Scientist: A histidine on a loop, cradled by aromatic side chains of the binder, marks this site on an XRE family transcriptional regulator from Eubacteriales. The binder is a nanobody, and each chain is numbered sequentially.

The target is: MKESFSKKAVGERLKGFRLSMHMTQKEFAEEMHWDVNTYRKIETGCSLLTSDKAQMLYDKYEIDITYLLTGNKPDFDNHLRQLWLTASRVEKKLILARLISYVEEML

The starting nanobody is: EVQLVESGGGLVQAGGSLRLSCAASGSTSNVYIDGWYRQAPGKQRVVVASILIDGATFYSNSVKGRFTISRDNAKNTVYLQMNSLKPEDTAVYYCWLVFTDETYYWGQGTQVTVSS

Colleague: The structures and binding effects we discuss are all computed, not measured in a laboratory. That histidine is target His22, met by binder Val47, Trp96, Tyr104 and Trp106. The binder's CDR loops also cover the neighboring target helix, around Gly16, Phe17, Leu19 and Ser20. Each variant carries mutations in the binder and is compared with the parent, the best design so far.

Scientist: What happens to binding with Ile33Tyr, Leu52Ile and Asp54Ala?

Colleague: Predicted binding deteriorates sharply. In the parent, Ile33 and Leu52 lie against target Gly16, while Asp54 hydrogen-bonds to target Tyr67. Alanine's side chain cannot make that bond, but the variant has no reliable pose to show what goes wrong.

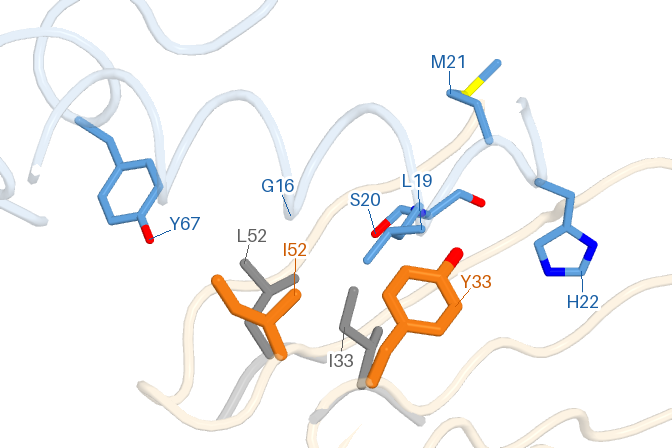
Ile33Tyr and Leu52Ile are overlaid on the parent's pose near target Gly16 and Leu19, with old side chains gray, new ones orange and target residues blue. Only one of the repeated predictions is pictured each time, with dashes for its possible hydrogen bonds; a bond that most other predictions lack is treated as absent in the text.

Scientist: Do Asp54Leu, Phe58Leu and Glu102Asp give the target a stronger partner?

Colleague: No, a much weaker one is predicted, with no dependable placement. The parent's Phe58 rests on target Phe17 and Met21, and its Glu102 forms salt bridges with target Lys15 and Arg18. Smaller replacements may fall short of those partners.

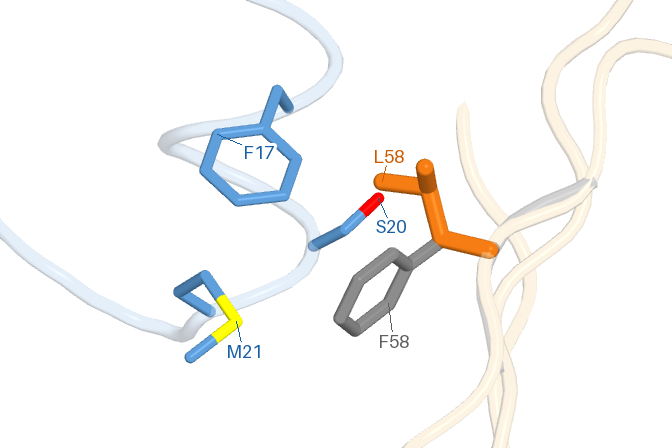
Phe58Leu is overlaid on the parent's pose beside target Phe17 and Met21.

Scientist: Would you label Tyr32Ile, Ile33Ala and Phe58Trp a gain, a loss or neutral?

Colleague: A predicted gain, and this becomes the parent. In CDR2, Trp58 keeps the packing against target Phe17 and Met21 and, having a ring NH, adds a hydrogen bond to the backbone of target Tyr61. The smaller CDR1 residues give up target Leu19 and a bond to target Glu12's backbone.

Elsewhere, binder Val98 picks up target Leu19, and binder Leu52 reaches target Tyr67. Target Lys15 trades its salt bridge with binder Glu102 for a backbone hydrogen bond with binder Thr100. No single mutation can take the credit.

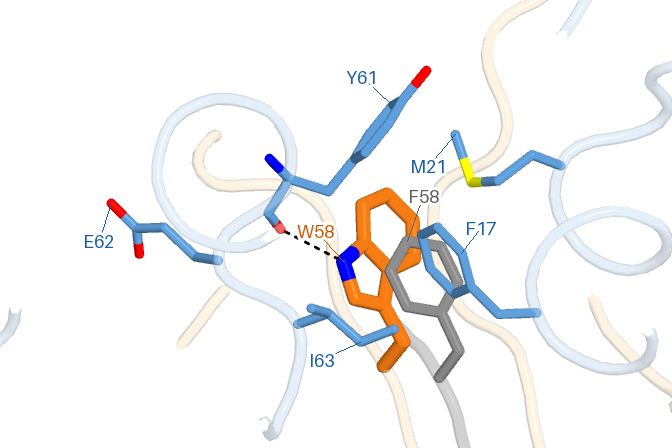
Phe58Trp is shown with target Phe17, Met21 and Tyr61.

Scientist: Should I prioritize Ser50Phe, Leu52Val and Asp54Asn?

Colleague: No, computed binding falls steeply, and the pose is uncertain. The parent's Ser50 only grazes target Ser20, so a ring might crowd that spot, while valine may lack Leu52's reach to target Gly16 and Tyr67.

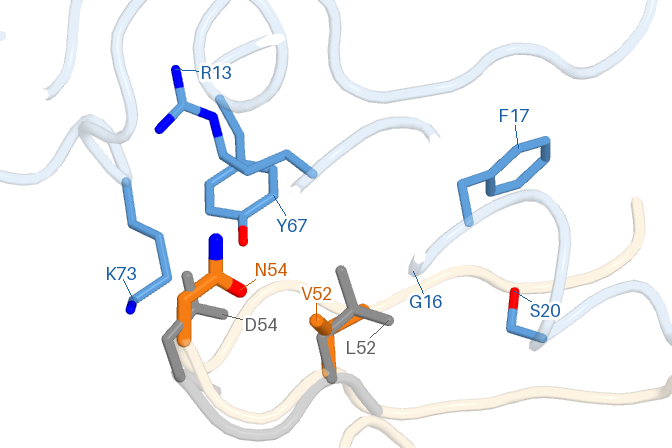
Leu52Val and Asp54Asn are overlaid on the parent's pose near target Gly16, Tyr67 and Lys73.

Scientist: True or false: Ala33Arg, Ser50Gly and Asp54Trp would outperform the parent.

Colleague: False, the variant is expected to underperform badly. The parent's Ala33 sits lightly against target Gly16 and Ser20, and its Asp54 bonds to target Tyr67. Arginine and tryptophan may be too bulky there, though no trustworthy structure confirms it.

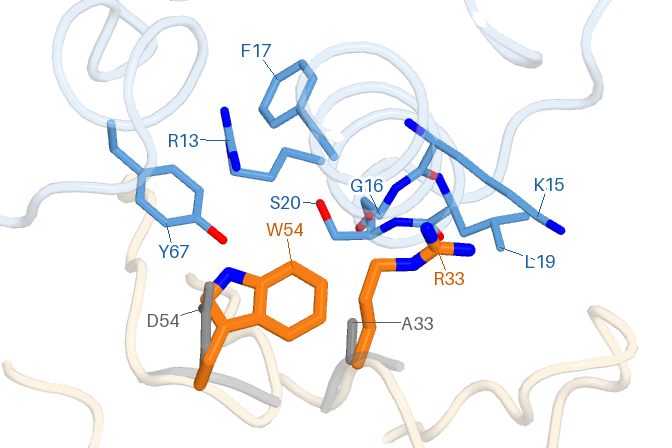
Asp54Trp and Ala33Arg are overlaid on the parent's pose near target Gly16, Ser20 and Tyr67.

Scientist: Do Ile32Leu, Asp54Tyr and Ala56Gly leave affinity intact?

Colleague: No, predicted affinity drops a long way. Leu32 adds contact with target Lys15, but Tyr54, though still against target Tyr67, loses the hydrogen bonds to it and to target Lys73. Gly56 retains little of alanine's packing on that tyrosine. Loosening this part of CDR2 is a plausible cause.

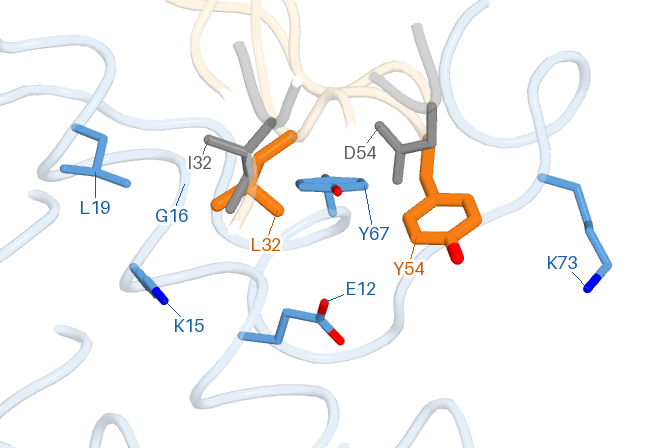
Ile32Leu and Asp54Tyr are shown with target Lys15, Gly16, Tyr67 and Lys73.

Scientist: What happens when the binder carries Ile32Tyr, Leu52Phe and Trp58Met?

Colleague: Modelled binding deteriorates greatly, leaving no credible pose. Methionine lacks both Trp58's broad ring for target Phe17 and Met21 and its donor for target Tyr61's backbone. The other mutations, both facing target Gly16, could also contribute.

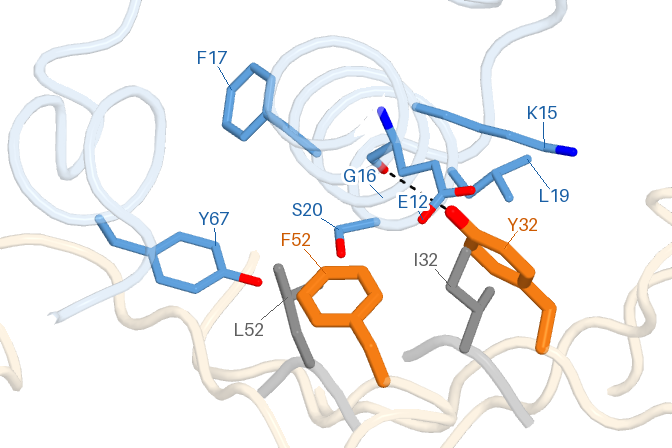
Ile32Tyr and Leu52Phe are shown with target Gly16, Phe17 and Leu19.

Scientist: Could Asp54Asn, Val98Ile and Tyr104Val make a stronger partner?

Colleague: No, a far weaker one in the prediction, and its placement is unresolved. The parent's Tyr104, in CDR3, leans on target His22 and hydrogen-bonds to the backbone of target Leu19. Valine has neither ring nor hydroxyl, although its effect cannot be separated from the others.

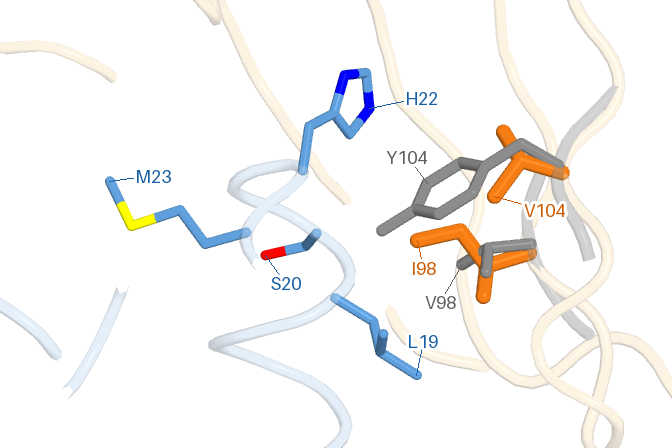
Tyr104Val and Val98Ile are overlaid on the parent's pose near target Leu19 and His22.

Scientist: Is Tyr104Phe alone a gain, a loss or neutral?

Colleague: A predicted loss. Phe104 packs against target Leu19 and His22, but without the hydroxyl the bond to that leucine's backbone disappears. This suggests the bond adds something that packing does not replace.

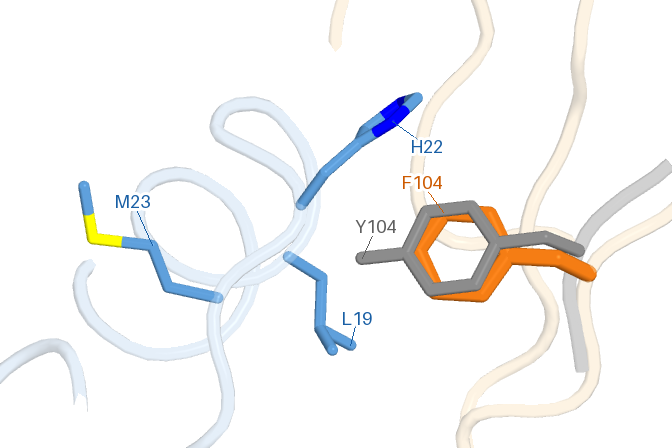
Tyr104Phe is shown with target Leu19, His22 and Met23.

Scientist: Does Ser50Leu deserve priority?

Colleague: No, expected binding falls heavily, and no convincing pose emerges. Serine's light touch on target Ser20 might look like a gap to fill, but the result suggests there is little spare room.

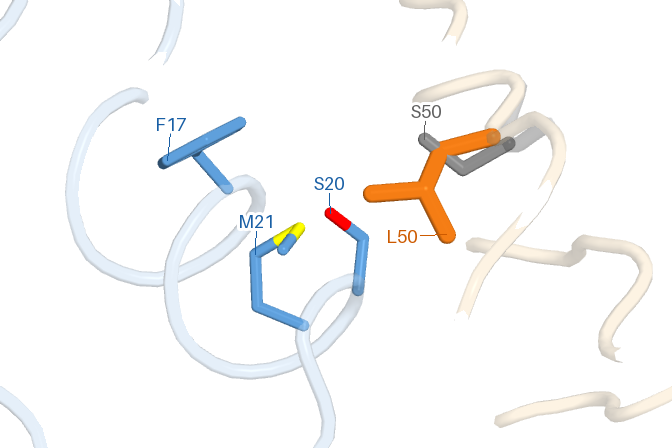
Ser50Leu is overlaid on the parent's pose beside target Phe17, Ser20 and Met21.

Scientist: True or false: Val98Tyr, Phe99Tyr and Tyr104Phe would beat the parent.

Colleague: False, the variant is predicted to trail far behind, with no settled pose. In the parent, these positions all meet target Leu19, Phe99 only faintly. Tyr104's hydroxyl is gone again, and a tyrosine may not fit where Val98 does.

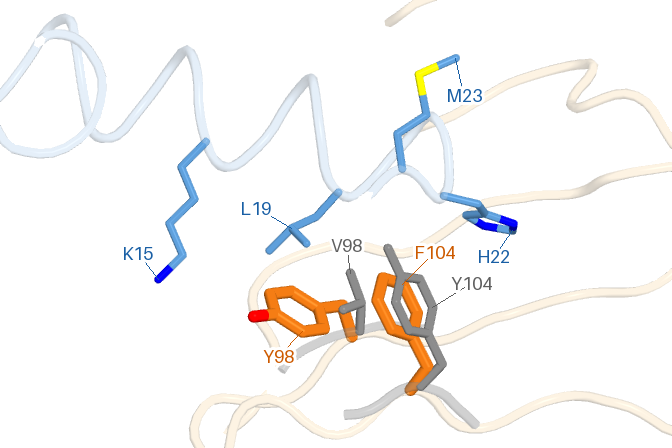
Tyr104Phe and Val98Tyr are overlaid on the parent's pose near target Leu19 and His22.

Scientist: Is affinity preserved with Ala33Arg, Ala56Gln and Tyr104Lys?

Colleague: No, computed affinity drops severely. Long side chains replace alanines facing target Gly16 and Tyr67, and lysine removes a ring from beside target His22. Without a reliable structure, crowding and lost packing remain guesses.

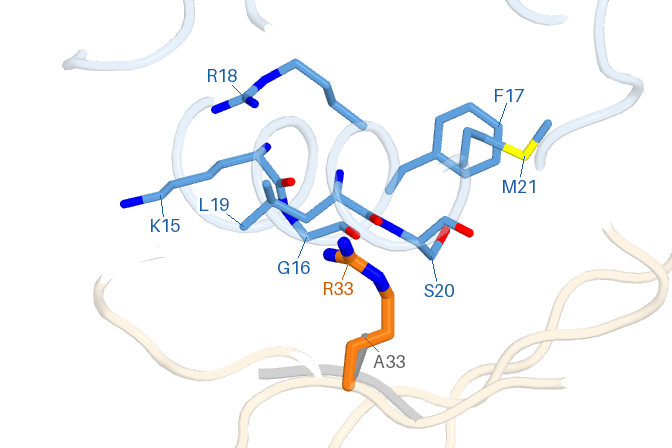
Ala33Arg is overlaid on the parent's pose near target Gly16, Leu19 and Ser20.

Scientist: What does Ser50Tyr do to binding?

Colleague: It is predicted to deteriorate markedly. Tyr50 packs against target Phe17 and Ser20, more than serine manages. Yet binder Ile32 loses target Gly16, binder Val47 loses target His22, and binder Trp58 loses its bond to target Tyr61. The ring seems to wedge the surfaces apart.

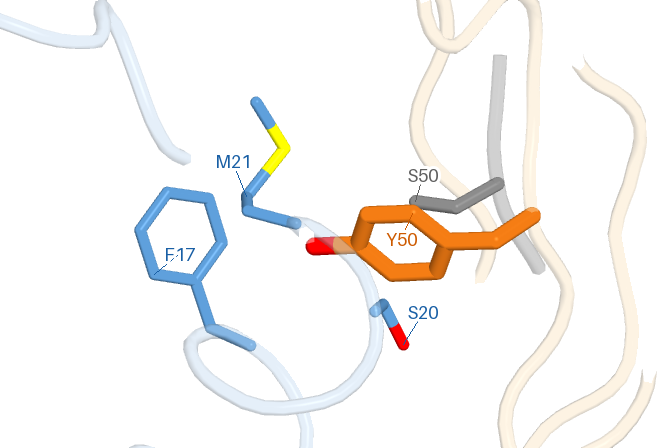
Ser50Tyr is shown with target Phe17, Ser20 and Met21.

Scientist: Would Ile32Glu, Val98Ile and Tyr104Ala give a stronger partner?

Colleague: No, a much weaker one is expected. Glu32 forms a salt bridge with target Lys15 and Ile98 reaches target Thr24, but Ala104 gives up the tyrosine's contacts. The binder shifts, losing Leu52's packing and Asp54's bond to target Tyr67. The new contacts apparently cannot compensate.

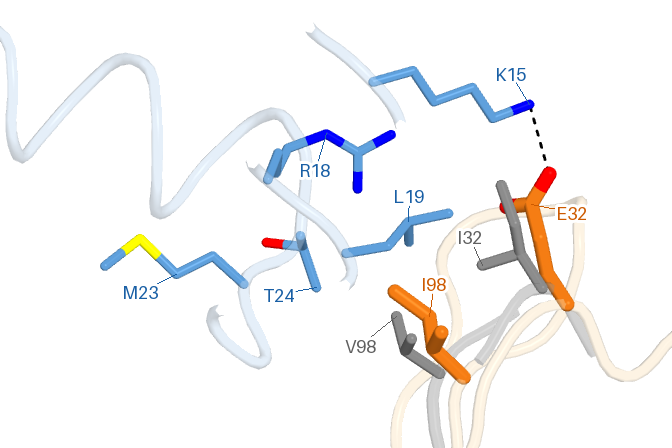
Ile32Glu and Val98Ile are shown near target Lys15, Leu19 and Thr24, with the parent overlaid on the variant's pose.

Scientist: Gain, loss or neutral for Tyr104Arg?

Colleague: A large predicted loss. Arg104 touches target His22 and hydrogen-bonds to it, but the bond to target Leu19's backbone is missing. Since phenylalanine costs less, both ring and hydroxyl probably matter.

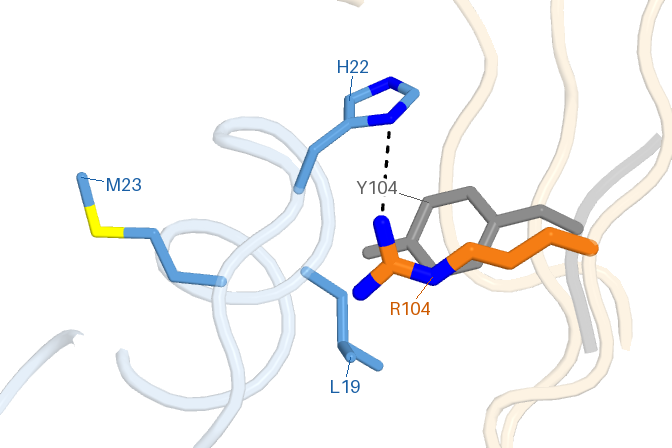
Tyr104Arg is shown with target Leu19, His22 and Met23.

Scientist: Should I prioritize Leu52Phe on its own?

Colleague: Yes, predicted binding rises, and this becomes the parent. Phe52 keeps target Gly16 and exchanges target Tyr67 for Phe17 and Ser20, while binder Ala56 gains target Lys73. Glycine leaves a shallow hollow on a helix, which a flat ring may cover well. The earlier loss with Leu52Phe therefore probably arises from its companions or from the combination.

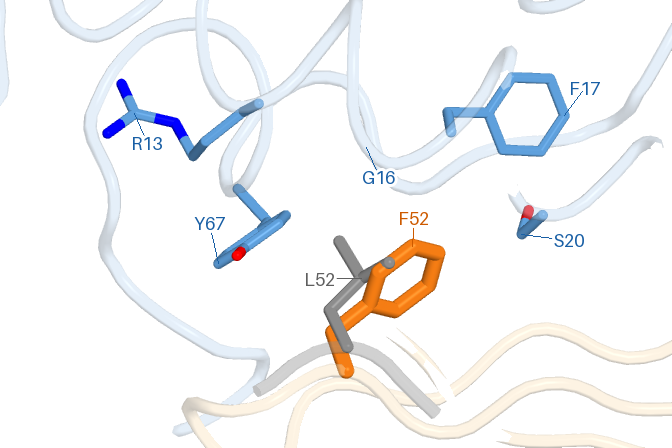
Leu52Phe is shown with target Gly16, Phe17, Ser20 and Tyr67.

Scientist: True or false: Trp58Val, Trp96Gln and Glu102Trp would outperform this parent.

Colleague: False, modelled binding is far poorer, and the pose is in doubt. The mutations remove the tryptophans covering target Phe17, Met21 and His22, along with the charge that pairs with target Arg18. Any of these could matter.

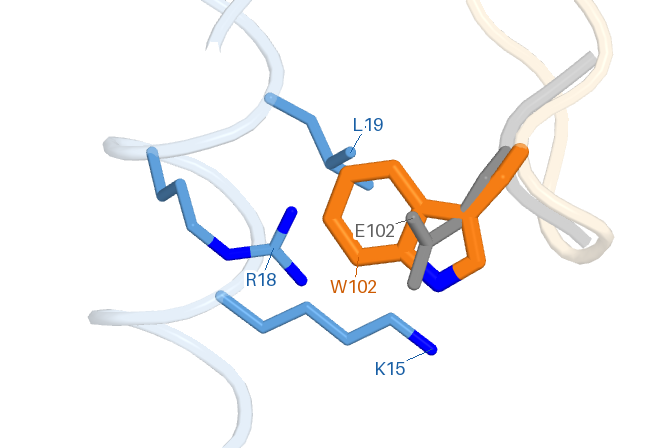
Glu102Trp is overlaid on the parent's pose beside target Lys15, Arg18 and Leu19.

Scientist: Do Trp96Arg, Phe99Met and Glu102Asn leave affinity intact?

Colleague: No, predicted affinity plunges, with no dependable pose. The parent's Trp96 lies against target Ser20 and His22 and hydrogen-bonds to the histidine. Losing that ring may hurt, as may making CDR3 more positive near target Lys15 and Arg18.

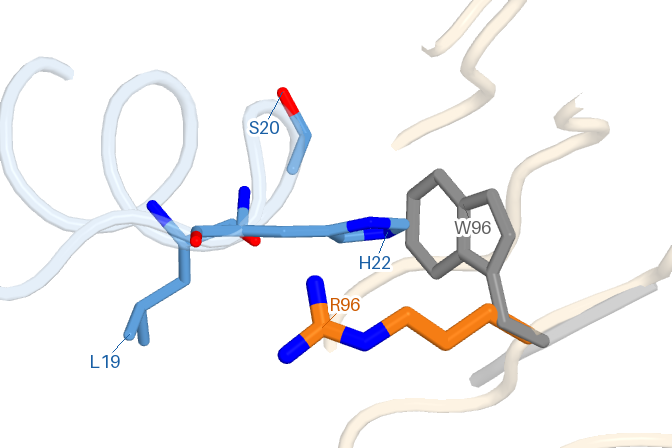
Trp96Arg is overlaid on the parent's pose beside target Leu19, Ser20 and His22.

Scientist: Which design comes out best overall?

Colleague: The one carrying Tyr32Ile, Ile33Ala, Leu52Phe and Phe58Trp. It is predicted to bind far better than the start, with moderate confidence in the modelled interface.

Its sequence is: EVQLVESGGGLVQAGGSLRLSCAASGSTSNVIADGWYRQAPGKQRVVVASIFIDGATWYSNSVKGRFTISRDNAKNTVYLQMNSLKPEDTAVYYCWLVFTDETYYWGQGTQVTVSS

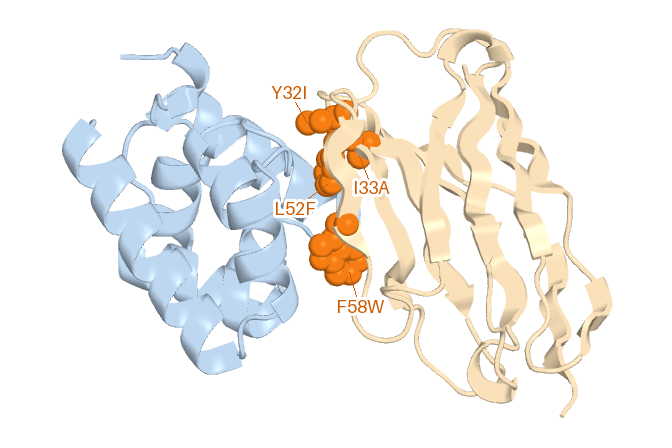
The whole final complex shows the target in pale blue and the binder in pale orange, with side chains that differ from the start as orange spheres.

Scientist: So what does this target want from a binder?

Colleague: The predictions favor aromatic packing backed by well-placed hydrogen bonds. Single mutations support binder Phe52 over target Gly16, Phe17 and Ser20, and binder Tyr104, with its ring on target His22 and its hydroxyl at target Leu19's backbone.

The evidence for other contacts is less direct, coming from combined mutations. It favors binder Trp58 against target Phe17, Met21 and Tyr61, binder Trp96 at target His22, binder Asp54 bonding to target Tyr67, and an acidic binder Glu102 opposite target Arg18. Modest nonpolar side chains, the binder's Ile32, Ala33, Ala56 and Val98, fill in around them.

The predictions argue against bulk at binder position 50, against replacing Tyr104, and against gaining a local contact at the expense of the surrounding fit.